A nanobody against a DUF1330 domain-containing protein

An arginine on a strand of the target, a DUF1330 domain-containing protein from Rhodobacterales, sets a positive charge beside a helix of mixed greasy and polar side chains. All structures and binding effects described here come from computation rather than measurement.

Target sequence: MAVTVLALTTLHPGGDAALQTYLDVVGPLMESAGARLVSRHAVARVLAGDGPARYVSLVSYPSEAAVREVFESPAYLALSSVKAAAFSHYEVSLLDRMV

Starting nanobody: EVQLVESGGGLVQPGGSLRLSCTTSTSGLFIDVMGWYRQAPGKQRELVASISRDRSTNYADSMKGRFTISRDNARNTVFLEMNNLTTEDTAVYYCNARILFGDRIIFDYWGQGTQVTVSS

Folding the sequences together gives this model.
Amino acid sequence: MAVTVLALTTLHPGGDAALQTYLDVVGPLMESAGARLVSRHAVARVLAGDGPARYVSLVSYPSEAAVREVFESPAYLALSSVKAAAFSHYEVSLLDRMV
Amino acid sequence: EVQLVESGGGLVQPGGSLRLSCTTSTSGLFIDVMGWYRQAPGKQRELVASISRDRSTNYADSMKGRFTISRDNARNTVFLEMNNLTTEDTAVYYCNARILFGDRIIFDYWGQGTQVTVSS
Repeated sequence: MAVTVLALTTLHPGGDAALQTYLDVVGPLMESAGARLVSRHAVARVLAGDGPARYVSLVSYPSEAAVREVFESPAYLALSSVKAAAFSHYEVSLLDRMV
Repeated sequence: EVQLVESGGGLVQPGGSLRLSCTTSTSGLFIDVMGWYRQAPGKQRELVASISRDRSTNYADSMKGRFTISRDNARNTVFLEMNNLTTEDTAVYYCNARILFGDRIIFDYWGQGTQVTVSS
């Protein structure tokens, strides 16, 4: 059963090299797991509350197991410092579909 | 690392047609824009056509009506259909892929090029 992952990100100023490293690692992992970009949005204006981040991305995976293949992999788990250098805000969540 | 492999170039007579293709080694997940550029000897590289993920297209004015760009996201492939070719179309054609964040180009990848020669 396909599942959706929400990514909330803001790029770190001057973090382009770290972002390249992040994408070079994560891109093949997501491709191998069957991930597909559903949509990507920039936050145009916060209408209420504090706002989530600068960018909102939805990514589909064929199963929850496919999500774990990416986010529990040794290669992904090794990216902590790279993520901190690339992103000033980084949150990734597995979503459940509500009726 | 993104790698781009072009094919479909070659020798063709004036008035003829060619179809170029370019395949990326990476899924379309991060690639926002793909395109074709060309460079004739002694000239600057110029845009021929580009296509975004949502299949919006952009053509150089001189290519409108003769060339068609299309994209197969499932196979990570971009195509350029070139019709009614003239000797002025002789050039090396380069595939391009870009990763954008907002309006900023984060990464810009180029193929090695494929030769198109239009002569009698």

Numbering is sequential along each chain. At the start, the binder's CDR1 loop lays Phe30 against the helix and pairs Asp32 with that arginine, target Arg40. In CDR3, Phe101 rests on the target's strands, and Phe107 and Tyr109 meet the helix. Each variant is compared with the parent sequence, the best design so far.

Owing to the binder replacements Leu100 to Ile and Phe101 to Trp, the modelled complex strengthens. Position 100 only grazes target Arg40 either way. Trp101 keeps the phenylalanine's contacts with target Leu11 and Tyr55 and adds Arg40 and Phe87. The broader ring plausibly helps, though its effect is not isolated. Both replacements are kept.

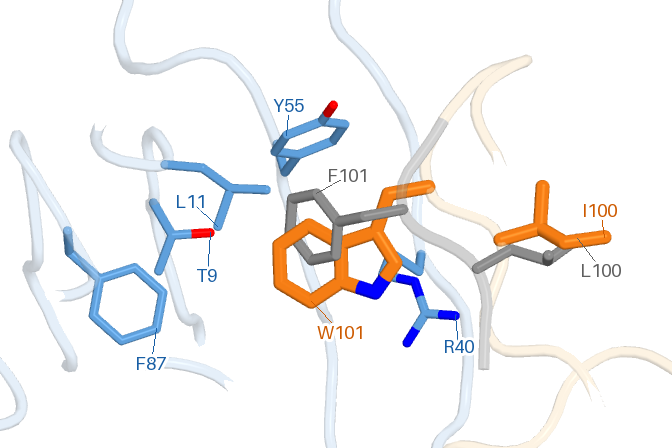
Phe101 to Trp and Leu100 to Ile near target Leu11, Arg40, Tyr55 and Phe87, with old side chains gray, new ones orange and target residues blue. In every panel, a dashed line is a polar contact in that particular model; the description keeps to bonds found in a majority of the models.

With Asp32 to Gln and Trp101 to Lys, predicted binding drops sharply. The variant cannot be placed reliably on the target. It removes the charge that pairs with target Arg40 and puts a like charge where the ring lay against that arginine, and either could hurt. The parent sequence stays.

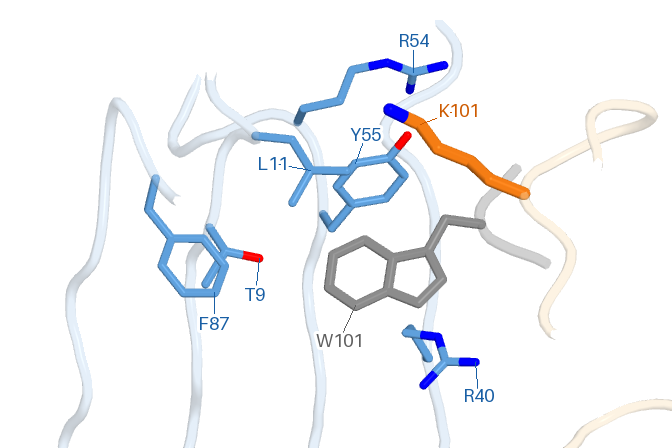
Trp101 to Lys, laid onto the parent's pose near target Leu11, Arg40 and Tyr55.

Due to Phe30 to Trp and Asp32 to Asn, the computed interaction is undermined, and the pair is dropped. Phe30 lies against target Leu23, Val26, Gly27 and Met30, but the variant's contacts are uncertain. The larger ring, the loss of the salt bridge to target Arg40, or both may be responsible.

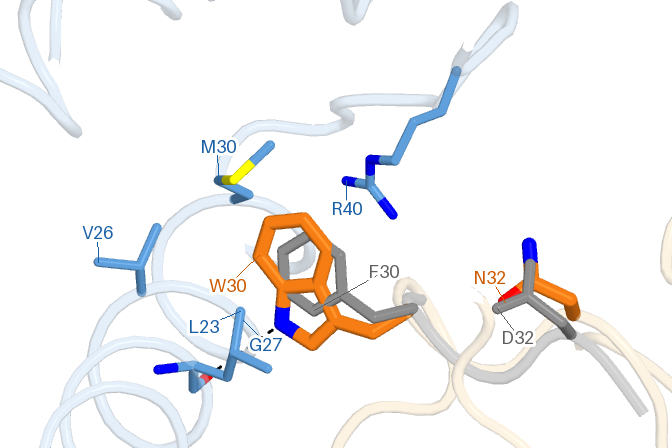
Phe30 to Trp and Asp32 to Asn near target Leu23, Val26, Met30 and Arg40.

Once Ser27 to Tyr and Leu29 to Val are made, the predicted interaction is weaker. Tyr27 trades the serine's hydrogen bond to target Glu31 for bonds to Gln20 and Asp24, which binder Glu1 stops touching. Val29 retains target Met30 and adds Arg36 and Leu37. The new contacts apparently do not repay the lost ones, and neither replacement is kept.

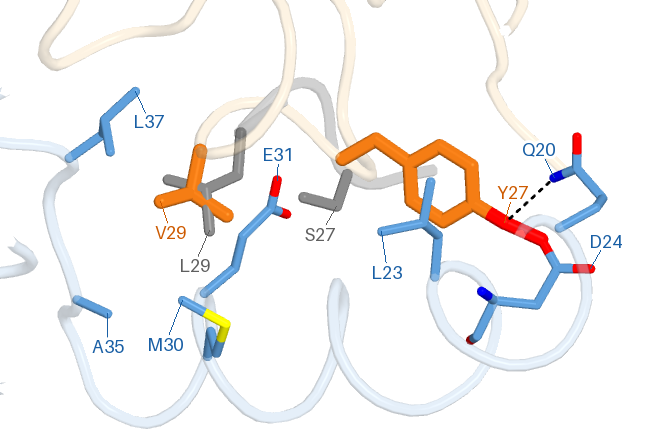
Ser27 to Tyr and Leu29 to Val near target Gln20, Asp24, Met30 and Glu31.

Owing to Phe30 to Lys, the modelled complex weakens greatly, and the parent sequence stands. No dependable pose emerges. A charged amine is probably a poor substitute for a ring on the nonpolar patch of target Leu23, Val26 and Met30.

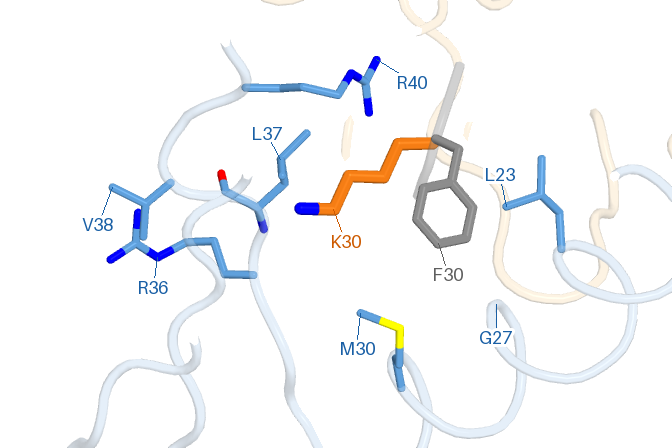
Phe30 to Lys, laid onto the parent's pose near target Leu23, Met30 and Arg40.

With Ile99 to Val, binding drops in the model, so isoleucine stays. Ile99 just reaches target Leu23, while valine, a carbon shorter, makes no lasting contact. Even this light touch seems to count.

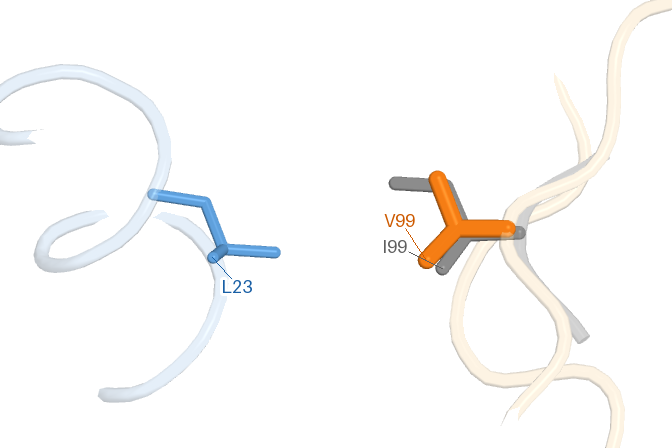
Ile99 to Val beside target Leu23.

Due to Ser27 to Ala and Arg53 to Met, the predicted interaction is badly undermined. Alanine lacks the hydroxyl that can bond to target Glu31, while Arg53 only brushes target Leu37 in the parent. With no trustworthy pose, the size of the loss is unexplained. Both are discarded.

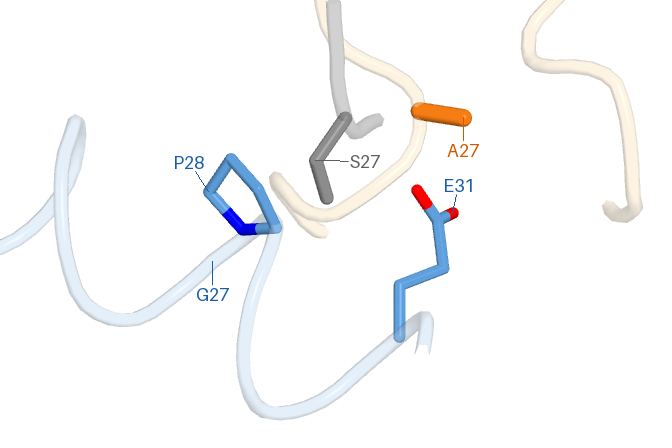
Ser27 to Ala, laid onto the parent's pose near target Gly27, Pro28 and Glu31.

Once Ser27 to Gly and Ile105 to Ala are made, the computed interaction is strengthened. The glycine bonds to target Glu31 through its backbone, so a hydroxyl is not required. Ala105 skims target Asp16 and Leu19, where isoleucine had no consistent contact, and binder Glu1 leaves target Gln20 and settles against Asp24. Smaller side chains may let the loops seat better. Both carry forward.

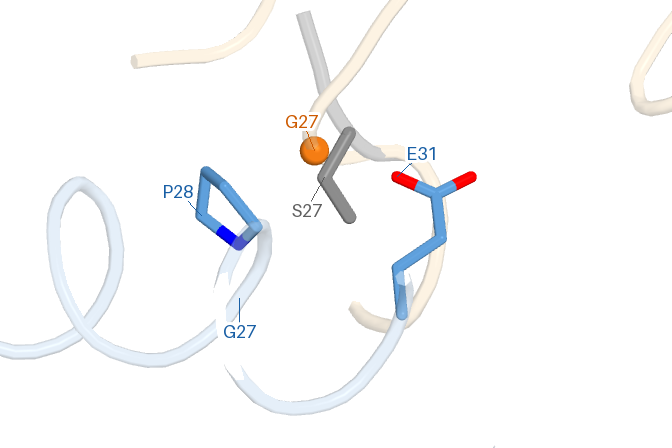
Ser27 to Gly near target Gly27, Pro28 and Glu31.

Owing to Arg104 to Ile and Tyr109 to Asp, the modelled complex weakens severely, leaving its arrangement unclear. Arg104 touches target Leu11, bonds to the His12 backbone and pairs with Asp16; Tyr109 bonds to target Gln20 and Asp24. Isoleucine cannot supply the arginine's polar links, and aspartate may repel target Asp24. Neither is adopted.

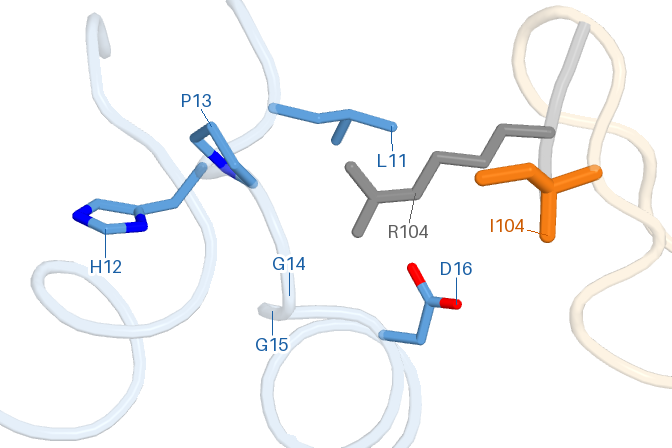
Arg104 to Ile near target Leu11, His12 and Asp16.

With Asp103 to Leu and Arg104 to Trp, expected binding falls steeply, and the parent sequence remains. Asp103 forms a salt bridge with target Arg54 and a hydrogen bond with Tyr55. The variant has no reliable pose, but stripping both paired charges from the loop is a plausible cause.

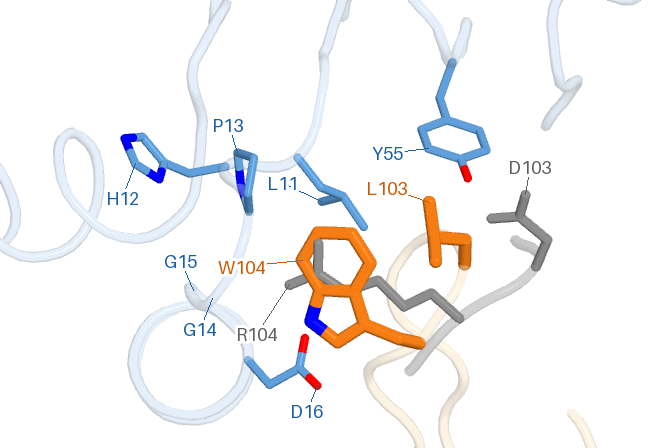
Asp103 to Leu and Arg104 to Trp, laid onto the parent's pose near target His12, Asp16 and Tyr55.

Due to Tyr109 to His, the predicted interaction is undermined. The hydrogen bonds to target Gln20 and Asp24 give way to faint contact, probably because histidine lacks the reach of the tyrosine hydroxyl. Tyrosine is retained.

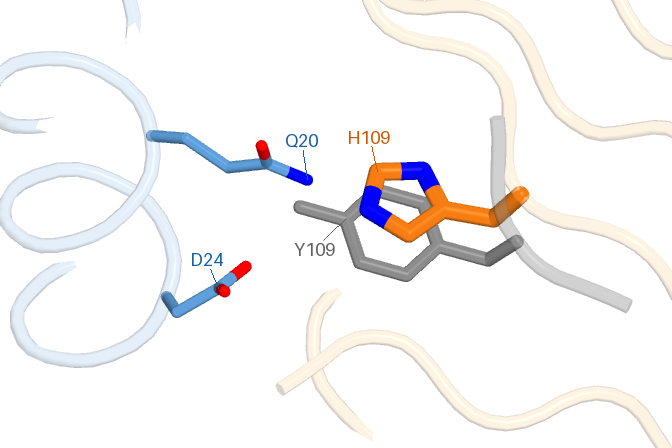
Tyr109 to His near target Gln20 and Asp24.

Once Leu29 to Ile and Gly102 to Ser are made, the modelled interaction is strengthened. Ile29 keeps target Met30 and Arg36 and adds Gly27 and Ala35. Ser102 rests on target Tyr55, which glycine hardly reached, and the backbone of binder Trp101 gains a hydrogen bond to target Arg40. These gains seem to outweigh the lost salt bridge between binder Arg104 and target Asp16. Both replacements join the parent sequence.

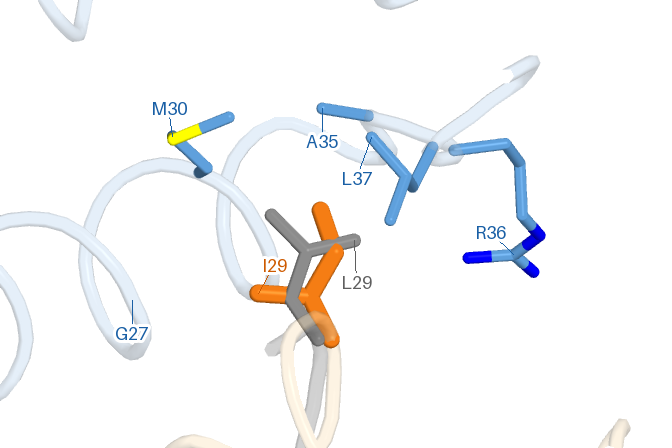
Leu29 to Ile near target Gly27, Met30, Ala35 and Arg36.

Owing to Ala105 to Arg and Phe107 to His, the computed complex weakens greatly and has no settled pose. Ala105 lightly meets target Leu11, Asp16 and Leu19, and Phe107 covers target Asp16, Leu19, Gln20 and Leu23. Arginine may crowd the site, and histidine may be too polar for the leucines. Both are set aside.

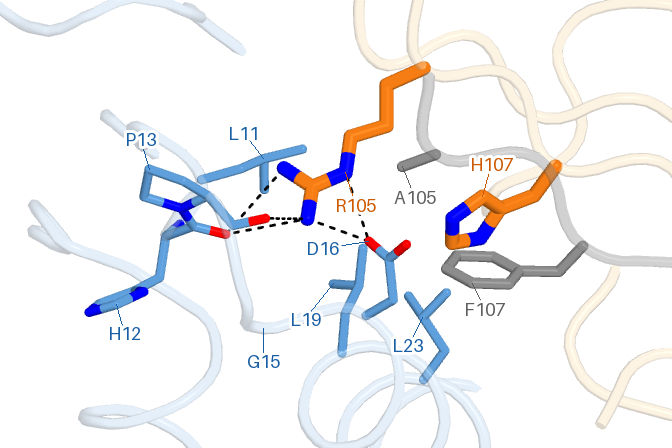
Ala105 to Arg and Phe107 to His near target Leu11, Asp16, Leu19 and Leu23.

With Phe30 to Trp alone, predicted binding rises, and the replacement is kept. The ring still meets target Leu23, Val26 and Met30 but no longer Gly27, so the contacts do not explain the gain, though tryptophan may cover the patch more fully. This points to Asp32 to Asn as the liability in the earlier pairing, although the parent sequence has since changed.

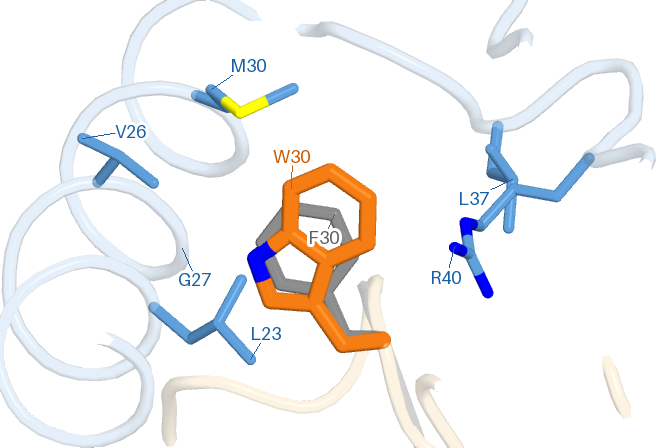
Phe30 to Trp near target Leu23, Val26 and Met30.

Due to Trp30 to His and Trp101 to Ile, the modelled interaction is heavily undermined, so both tryptophans stay. Trp101 by now lies against target Leu11, Leu19, Leu23 and Arg40, sharing Leu23 with binder Trp30. The variant's placement is uncertain, but shrinking both side chains likely sacrifices much nonpolar contact.

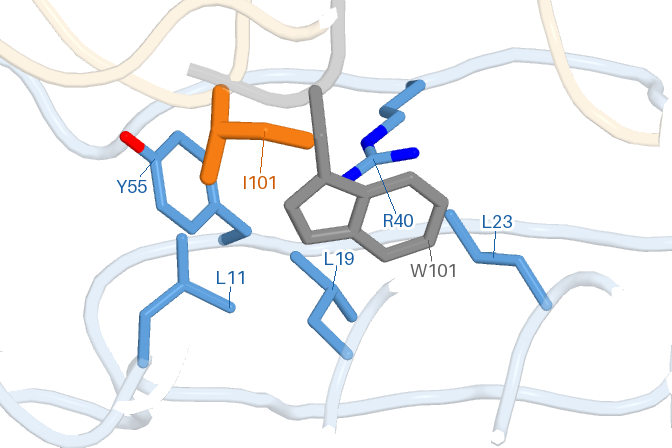
Trp101 to Ile near target Leu11, Leu19, Leu23 and Arg40.

Once binder Gly27 to His and Trp101 to Glu are made, the predicted interaction is far weaker, with no convincing pose. Histidine may disturb the backbone's approach to target Glu31, and glutamate would put a charge among the leucines the ring covered. Neither carries forward.

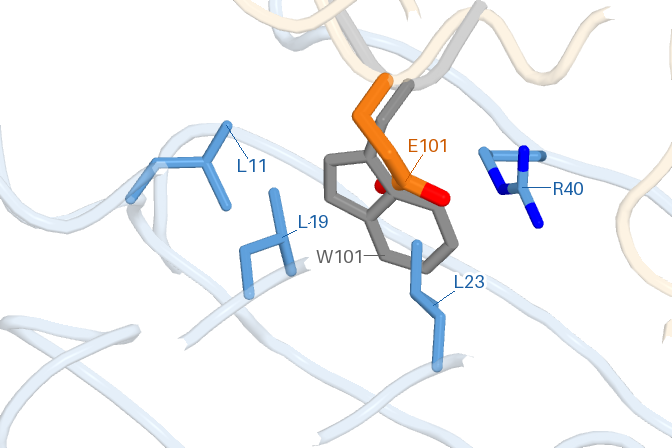
Trp101 to Glu near target Leu11, Leu19, Leu23 and Arg40.

The best design combines Ser27 to Gly, Leu29 to Ile, Phe30 to Trp, Leu100 to Ile, Phe101 to Trp, Gly102 to Ser and Ile105 to Ala. It is predicted to bind far better than the start, with a confidently modelled interface.

Final nanobody: EVQLVESGGGLVQPGGSLRLSCTTSTGGIWIDVMGWYRQAPGKQRELVASISRDRSTNYADSMKGRFTISRDNARNTVFLEMNNLTTEDTAVYYCNARIIWSDRAIFDYWGQGTQVTVSS

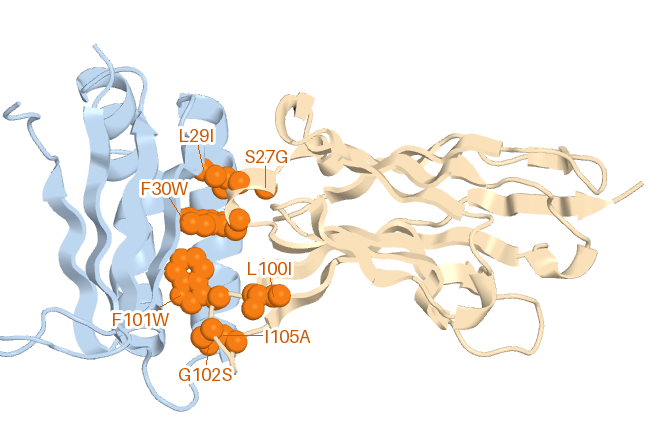
The final complex, with the target pale blue, the binder pale orange and side chains that differ from the start as orange spheres.

Against this target, the predictions favor large aromatic side chains around Leu23: binder Trp30 toward target Val26 and Met30, Trp101 toward target Leu11, Leu19 and Arg40, and Phe107 along the helix. Isoleucines at binder positions 29 and 99 extend that packing. At the edges, the models prefer a tyrosine at 109 to reach target Gln20 and Asp24, and a CDR1 backbone close enough to bond with target Glu31. Glycine at binder position 27, serine at 102 and alanine at 105 fit well, though each arrives with another replacement.

The clearest things to avoid in the binder are lysine at 30 and shorter side chains at 99 or 109. Paired replacements also argue, less firmly, against a charged or smaller residue at 101, a polar ring at 107, and removing the charges of Asp32, Asp103 or Arg104, although those charges are not among the final design's main contacts.